Researcher: The target is a 2Fe-2S ferredoxin-type domain-containing protein from Pseudomonadota.

Target sequence: MPRIKFVEHDGTVHEVDVDSGSSLMKAAIDNLVPGIDADCGGECSCATCHVVLTDDWFKRLGSPVDREEEMLDMNPERRDTSRLSCQIRISEELEGIEVLLPEFQF

Starting minibinder sequence: DEEKARRILRFMSERELRHLLAVGIRDIKRLMRKIKALGGRYDPEVARKADEYERALEAGELDYEDLIDDTAYLMIAMRAHYKIRKELKQ

Modelled complex:
């Protein structure tokens, strides 16, 4: 079970162990990590699961494409390493990933 | 720009737009409170619209086009108030 490190905007850290196969968004919600407001159907259908990755992890996971890119582009606080967490599938390769939660999702 | 935002929003279902609008209402109110706490001024028309949208959303009175219009309005308002907040933090 990879260990995921969610970091709130104020620096508060939530380390959770999660099963492979679910999304990063679902892991945060299921473990009561604040700062993600997803209630979407899972097809990159909402813009409220925005997270920011470290440069290292962003390069490893790749850039957002297609609809994810368009959804992120609507957010004025989008950063270079922004992703939608519903689009990130958890696997053993994510062990130790650091995921920053923005102050606002809108 | 607003036209681009509206185009992207039209890919979303009614259920997804209701969720996004609800988050937008919460976040614009939070941002306005932070601006006030810094001694700044937020746009009172935005505050009035956010309250109006909240009541209409809770009452189930918004159709698909209403959801698009209201969400787009708040996206523009959010961008404007981010700018105000950034200037106050200097």
């Amino acid at each position: 079970m990879p260990r995921i490190k969610f970091v709130e905007h104020d620096g508060t850290v939530h380390e959770v162990d999660v099963d492979s196969g679910s999304s990063l968004m679902k892991a945060a919600i299921d473990n009561l990590v604040p700062g993600i407001d997803a209630d979407c159907g899972g097809e990159c259908s909402c813009a409220t699961c925005h997270v920011v990755l470290t440069d290292d992890w962003f390069k490893r996971l790749g850039s957002p494409v297609d609809r994810e890119e368009e959804m992120l582009d609507m957010n004025p606080e989008r950063r270079d390493t922004s992703r939608l967490s519903c689009q990130i599938r958890i696997s053993e390769e994510l062990e130790g990933i650091e995921v920053l939660l923005p102050e606002f999702q809108f | 720009d607003e036209e681009k935002a509206r185009r992207i929003l039209r890919f979303m279902s009614e259920r997804e737009l209701r969720h996004l609008l609800a988050v937008g209402i919460r976040d614009i109110k939070r941002l306005m409170r932070k601006i006030k706490a810094l001694g700044g001024r937020y746009d009172p028309e935005v505050a009035r619209k956010a309250d109006e949208y909240e009541r209409a959303l809770e009452a189930g009175e918004l159709d698909y086009e209403d959801l698009i219009d209201d969400t787009a309005y708040l996206m523009i308002a959010m961008r404007a108030h981010y700018k105000i907040r950034k200037e106050l933090k200097q």

Modeller: Every structure and binding outcome discussed here is a computational prediction, not a measurement.

Researcher: What do Phe11→Gln and Asp27→Met do to the binder?

Modeller: Predicted binding is much weaker than for the starting design, our reference. There, Phe11 in helix 1 makes a backbone hydrogen bond with target Arg67. Asp27 in helix 2 lies against target Phe104 and Phe106 and hydrogen-bonds to the backbone of Gln105 and Phe106. Methionine cannot replace those polar bonds, but the mutant has no reliable pose, and either change could be responsible.

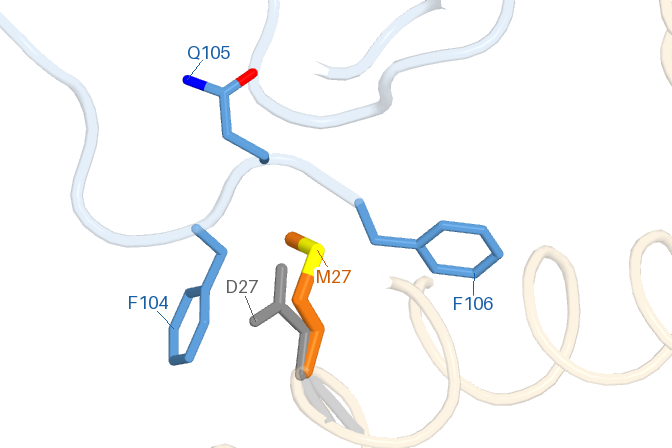
Asp27→Met laid onto the reference pose by target Phe104, Gln105 and Phe106, with the old side chain gray, the new one orange and target residues blue. These views use one predicted model apiece and draw its polar contacts as dashes; some don't hold up in repeat predictions, and the text doesn't count them.

Researcher: And His19→Trp with Val23→Asn?

Modeller: This mutant is a far poorer predicted binder. Both positions are in helix 2. His19 rests on target Asp37, Ala38, Asp39 and Thr48, hydrogen-bonding to Thr48 and the Asp37 backbone, while Val23 covers Asp37 and Thr48. No dependable placement remains, perhaps because tryptophan is too bulky or asparagine too polar.

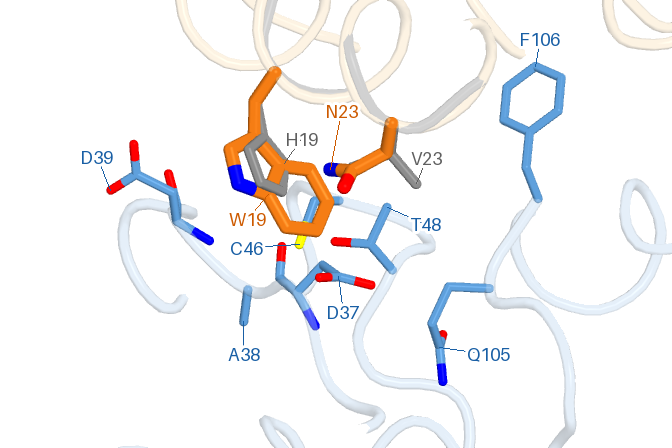
His19→Trp and Val23→Asn laid onto the reference pose near target Asp37, Asp39 and Thr48.

Researcher: How does Arg79→Gln fare?

Modeller: It is expected to be a weaker binder. From helix 4, Arg79 leans on target Pro76. The shorter, neutral glutamine makes no lasting contact and the binder adopts a different pose, suggesting that arginine helps position it.

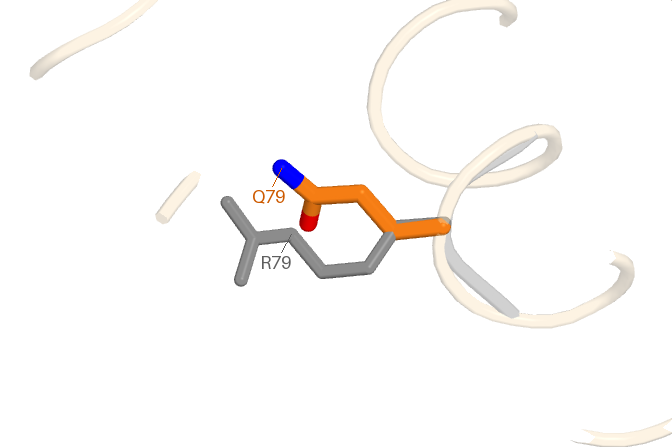
Arg79→Gln with the old binder laid onto the new pose, and no target residue close enough to draw.

Researcher: What about Lys34→Glu and Lys86→Phe?

Modeller: Predicted binding is weaker. Lys34 in helix 2 forms a salt bridge with target Glu103 and touches Phe104. Glutamate instead brings a like charge near Glu103, so repulsion is a plausible cause, though the changes are not separated. Position 86 in helix 4 has no steady target contact either way, and binder Phe11 gains packing on target Arg67.

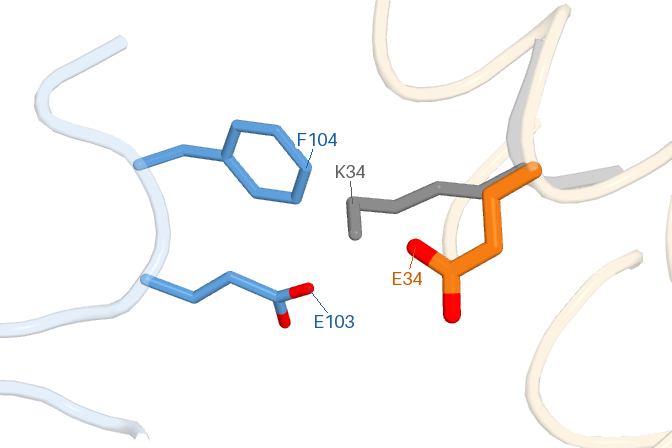
Lys34→Glu beside target Glu103 and Phe104.

Researcher: Suppose we combine Arg30→Tyr and Leu74→Ile.

Modeller: That gives a much poorer predicted binder, with no trustworthy pose. In the reference, Arg30 in helix 2 lies on target Phe104 and hydrogen-bonds to the Glu103 backbone, while Leu74 in helix 4 meets target Phe106. A rigid ring or an altered branch point might fit badly against these aromatics.

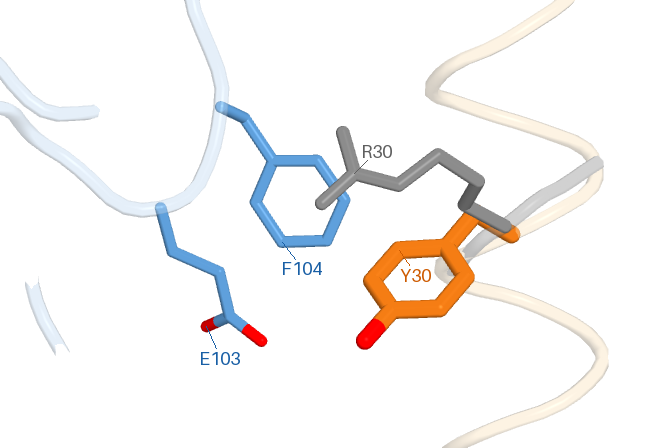
Arg30→Tyr near target Glu103 and Phe104.

Researcher: What happens with Lys4→Asn and Val23→Leu?

Modeller: Predicted binding is far weaker, and the binder's placement becomes uncertain. Asparagine lacks the charge for the salt bridge that Lys4, in helix 1, makes with target Asp73. Leucine needs more room than Val23 over target Asp37 and Thr48. Neither can be singled out.

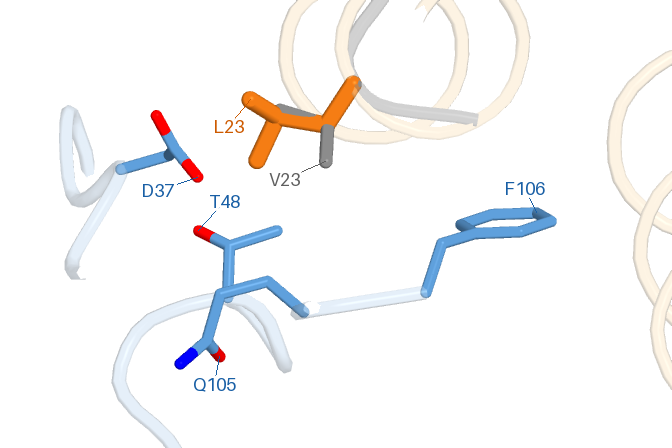
Val23→Leu laid onto the reference pose near target Asp37, Thr48, Gln105 and Phe106.

Researcher: And Glu16→Asp?

Modeller: Predicted binding is essentially unchanged. Both acids, from helix 2, touch and hydrogen-bond to target Ser45, so the shorter one apparently still reaches. The reference keeps Glu16.

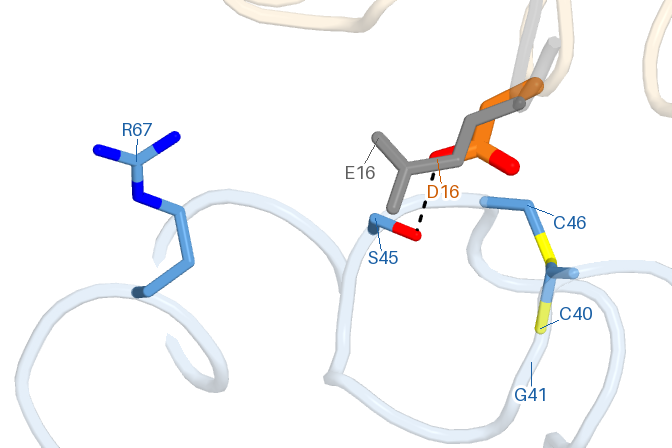
Glu16→Asp near target Cys40, Ser45 and Arg67.

Researcher: How about Leu31→Phe?

Modeller: The mutant is expected to be a much weaker binder. Leu31 in helix 2 sits against target Phe104, and with phenylalanine no convincing pose emerges. Both are hydrophobic, so the likely problem is the ring's size or shape.

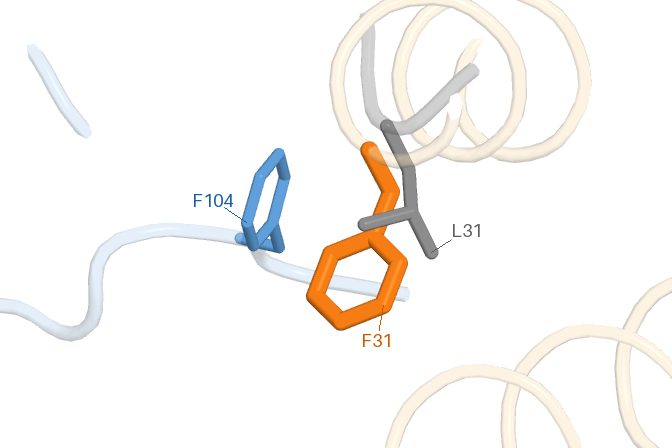
Leu31→Phe next to target Phe104.

Researcher: What comes of Arg30→Asn with Thr71→Tyr?

Modeller: Predicted binding is much weaker, without a reliable pose. Asparagine offers less nonpolar surface than Arg30 for target Phe104. In helix 4, the small Thr71 touches target Phe106, where tyrosine could cause crowding. Either or both may matter.

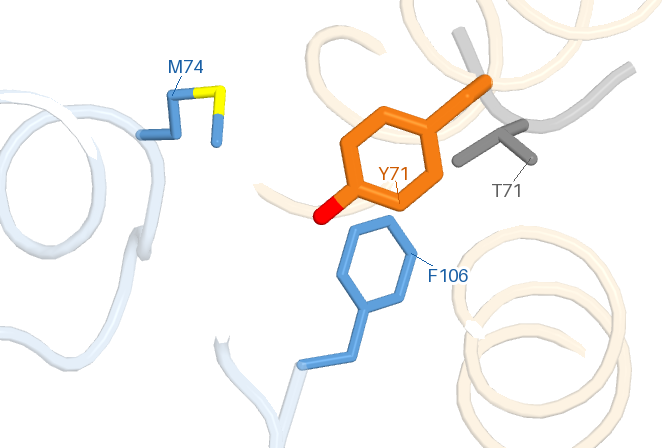
Thr71→Tyr near target Met74 and Phe106.

Researcher: What does Met78→Ala do?

Modeller: It makes a better predicted binder and becomes the reference. Met78 in helix 4 contacts target Phe104 and Phe106. Alanine keeps only Phe106, but binder Tyr82 now packs on that ring too. Removing the flexible methionine may let the neighbours settle better, although the contacts alone don't establish why.

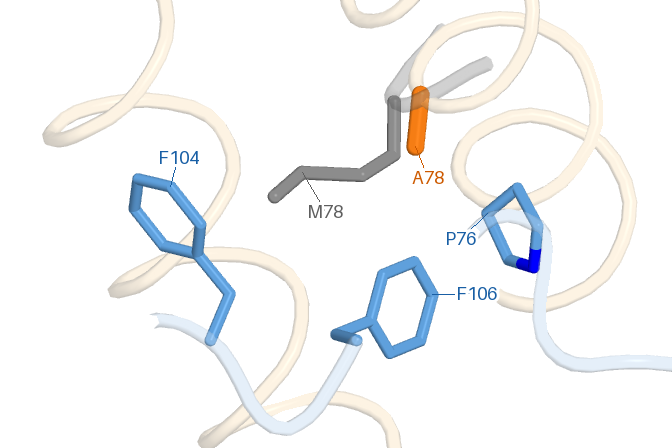
Met78→Ala near target Pro76, Phe104 and Phe106.

Researcher: On that reference, what about Arg15→Asn and Leu20→Asn?

Modeller: This is a far poorer predicted binder. Arg15 in helix 2 holds target Asp39 through a salt bridge and a backbone hydrogen bond, and asparagine loses both. Further along, Leu20 packs on target Phe106, whereas Asn20 only grazes it and Cys46, Ala47 and Thr48. Binder Tyr82 also leaves Phe106. Lost charge pairing and lost hydrophobic cover could each contribute.

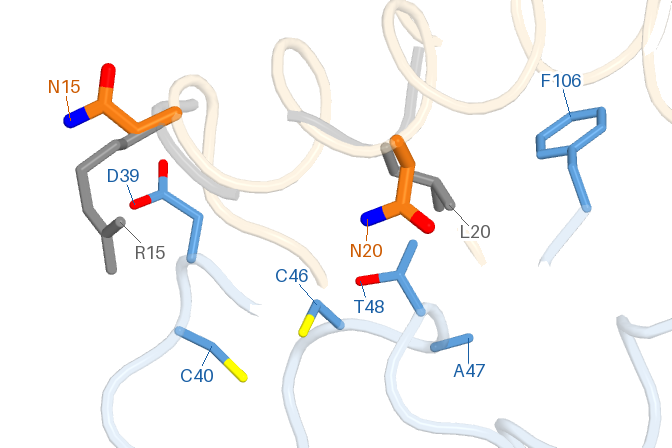
Leu20→Asn and Arg15→Asn near target Asp39, Thr48 and Phe106.

Researcher: And Ala5→Phe with Ala78→Lys?

Modeller: Predicted binding is far weaker. In helix 1, Phe5 packs on target Met74, which alanine only brushed. Lys78 keeps the contact with target Phe106 and adds a hydrogen bond to its backbone. But the pose shifts: binder Leu9, Met12 and Arg15 lose their respective packing on target Met74, packing on Met71 and bond to the Asp39 backbone. New contacts, including salt bridges from binder Glu16 to target Arg67 and binder Arg30 to target Asp39, apparently don't compensate.

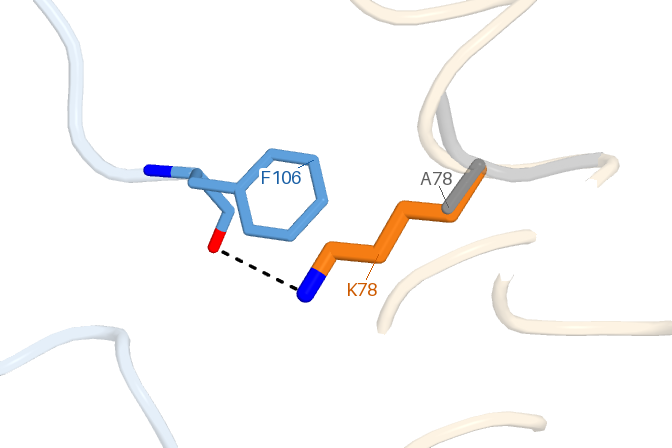
Ala78→Lys by target Phe106, with the old binder laid onto the new pose.

Researcher: How do Val23→Ala and Arg79→Glu turn out?

Modeller: The mutant is expected to be a weaker binder. It takes a different pose, with Ala23 no longer holding target Asp37 and Thr48, and Glu79 away from target Pro76. This echoes the glutamine at 79, although the smaller side chain at 23 may share the blame.

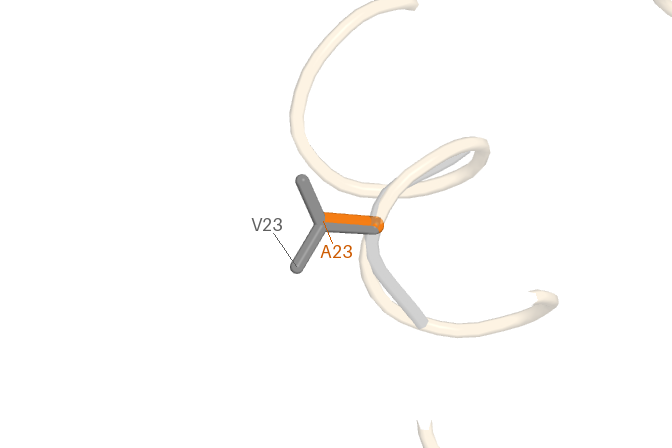
Val23→Ala with the old binder laid onto the new pose, and no target residue near enough to draw.

Researcher: What about Ala5→Lys and Arg85→Tyr?

Modeller: Predicted binding is stronger, and both changes enter the reference. Lys5 reaches far enough to pack on target Met74. In helix 4, Tyr85 trades arginine's salt bridge with target Glu103 for a hydrogen bond, and lies against Glu103 and Phe104. Added packing may explain the gain, but neither change can take sole credit.

Elsewhere, binder Val23 gains target Gln105, binder Leu31 gains target Phe106, and binder Arg79 bonds to the backbone of target Asp73. The binder's Lys4 loses its salt bridge, and its Leu20 and Thr71 stop packing on target Phe106.

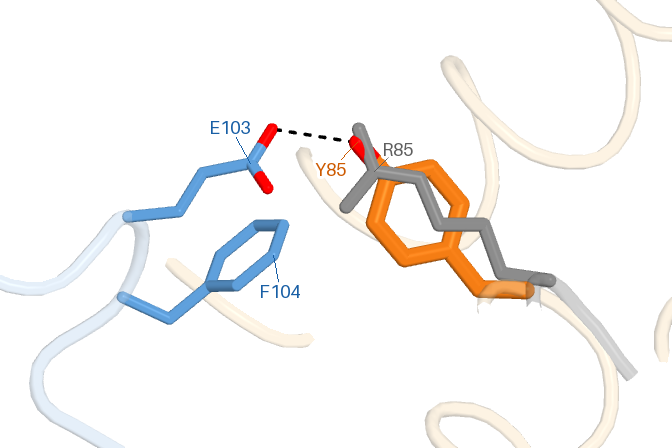
Arg85→Tyr beside target Glu103 and Phe104.

Researcher: What is the effect of Leu20→Tyr?

Modeller: It is a much poorer predicted binder. Leu20 now only skims target Cys46, Thr48 and Phe106, yet the larger tyrosine leaves no credible pose. The old contacts don't explain this.

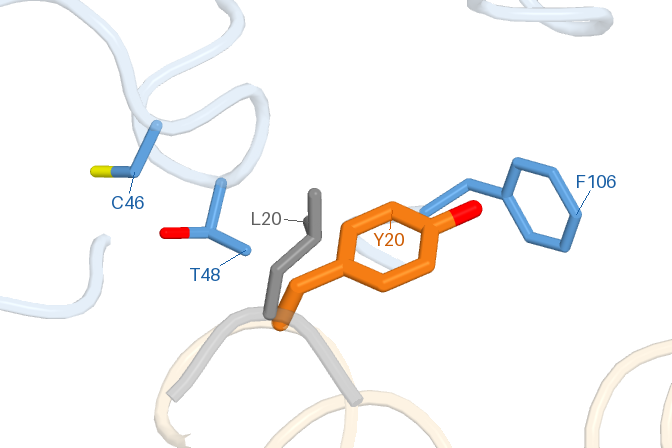
Leu20→Tyr near target Cys46, Thr48 and Phe106.

Researcher: And Asp27→Glu with Pro44→Glu?

Modeller: Predicted binding is much weaker, with the placement unresolved. Asp27 fits against target Phe104 and Phe106 and bonds to the Gln105 backbone, so a longer acid may overshoot. Pro44 in helix 3 has no steady target contact, but replacing it could affect the binder's own fold.

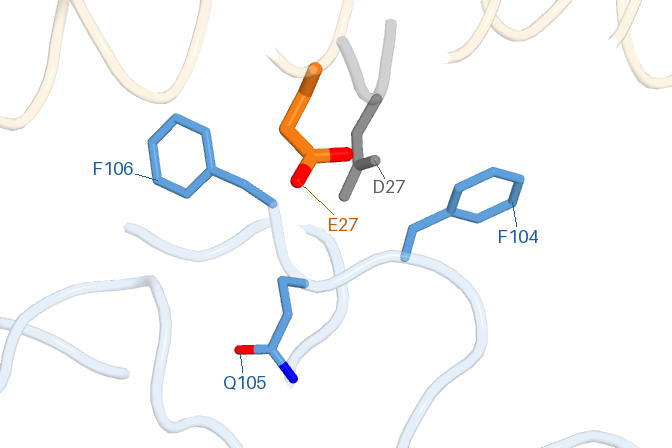
Asp27→Glu by target Phe104, Gln105 and Phe106.

Researcher: What happens with Leu20→Tyr and Ala78→Phe together?

Modeller: This mutant is expected to be a stronger binder, and it becomes the reference. Tyr20 packs on target Ala47, Thr48 and Phe106, while Phe78 extends alanine's Phe106 contact to target Pro76 and Phe104. Binder Thr71 and Leu74 regain target Phe106, and binder Arg7 forms a salt bridge with target Glu70. The binder's Leu9, Leu31 and Lys34 lose packing on target Met74, Phe106 and Glu103, respectively.

Since Tyr20 alone fares so badly, Phe78 seems to let it fit, perhaps by holding target Phe106 in place. We can't tell how Phe78 would do without it.

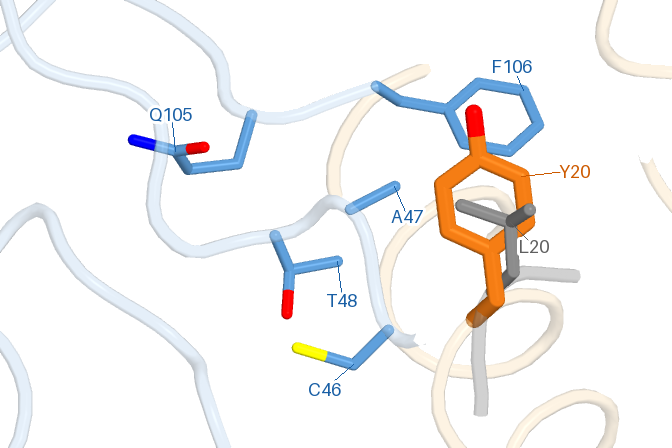
Leu20→Tyr near target Ala47, Thr48 and Phe106.

Researcher: How does Lys89→Gly fare?

Modeller: Predicted binding is far weaker, and no dependable pose is found. Lys89, at the end of helix 4, has only glancing contact with target His9 and Glu103, too little to explain this. Glycine may loosen the helix end, or the positive charge may matter near this acidic target.

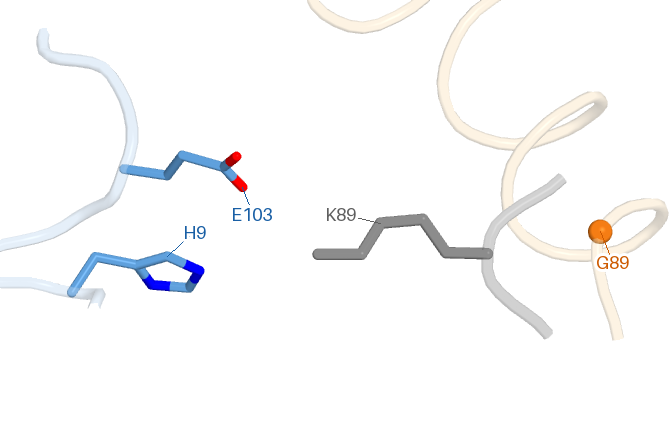
Lys89→Gly laid onto the reference pose near target His9 and Glu103.

Researcher: And Lys29→Arg with Arg30→Ile?

Modeller: Predicted binding stays about the same, so the reference stands. Position 29 in helix 2 has no lasting target contact either way. Ile30 keeps the packing on target Phe104 but gives up the bond to the Glu103 backbone, which suggests that bond is dispensable here. Binder Val23 also loses target Gln105, and binder Lys34 loses target Phe104.

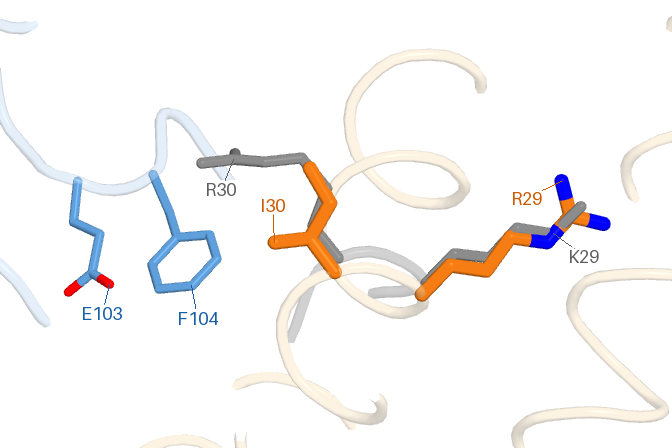
Arg30→Ile and Lys29→Arg with target Glu103 and Phe104.

Researcher: Which design is best overall?

Modeller: The one carrying Ala5→Lys, Leu20→Tyr, Met78→Phe (by way of alanine) and Arg85→Tyr. It is a far better predicted binder than the start, with a confidently modelled interface.

Its sequence is: DEEKKRRILRFMSERELRHYLAVGIRDIKRLMRKIKALGGRYDPEVARKADEYERALEAGELDYEDLIDDTAYLMIAFRAHYKIYKELKQ

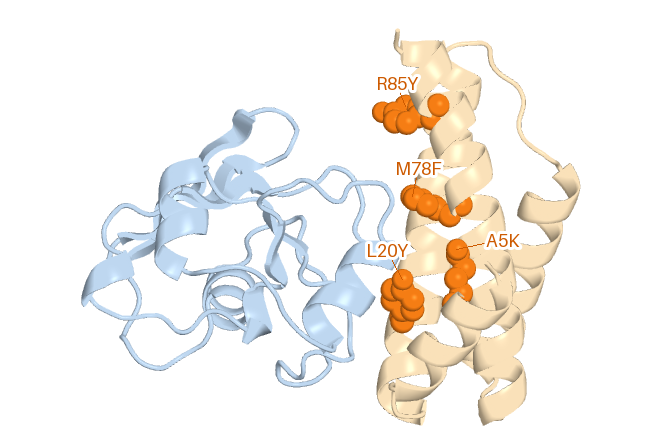
The whole final complex, with the target pale blue, the binder pale orange and side chains that differ from the start as orange spheres.

Researcher: So what does this target want from a binder?

Modeller: The predictions favor a fitted, largely hydrophobic cradle for target Phe104 and Phe106. The binder supplies it through Tyr20 and Phe78 as a pair, with Leu31, Thr71, Leu74, Met75, Tyr82 and Tyr85 around them. Binder Asp27 adds short-reach hydrogen bonds to the target backbone there, and position 30 can be arginine or isoleucine.

They also favor positive partners for the target's acids: binder Arg7 for Glu70, Arg26 for Asp37 and Lys34 for Glu103. Along target residues 37 to 48, the binder keeps hydrogen-bonding side chains in Arg15, His19 and an acid at 16, beside a compact Val23. Its Ile8, Phe11 and Met12 give nonpolar cover to the target helix bearing Arg67, Met71 and Met74.

They disfavor phenylalanine at binder position 31, Tyr20 with alanine at 78, glycine at 89 and replacing Arg79. With less certainty, since these changes come in pairs, they also argue against an acid at 34 and against altering Arg15, His19, Val23 or Asp27.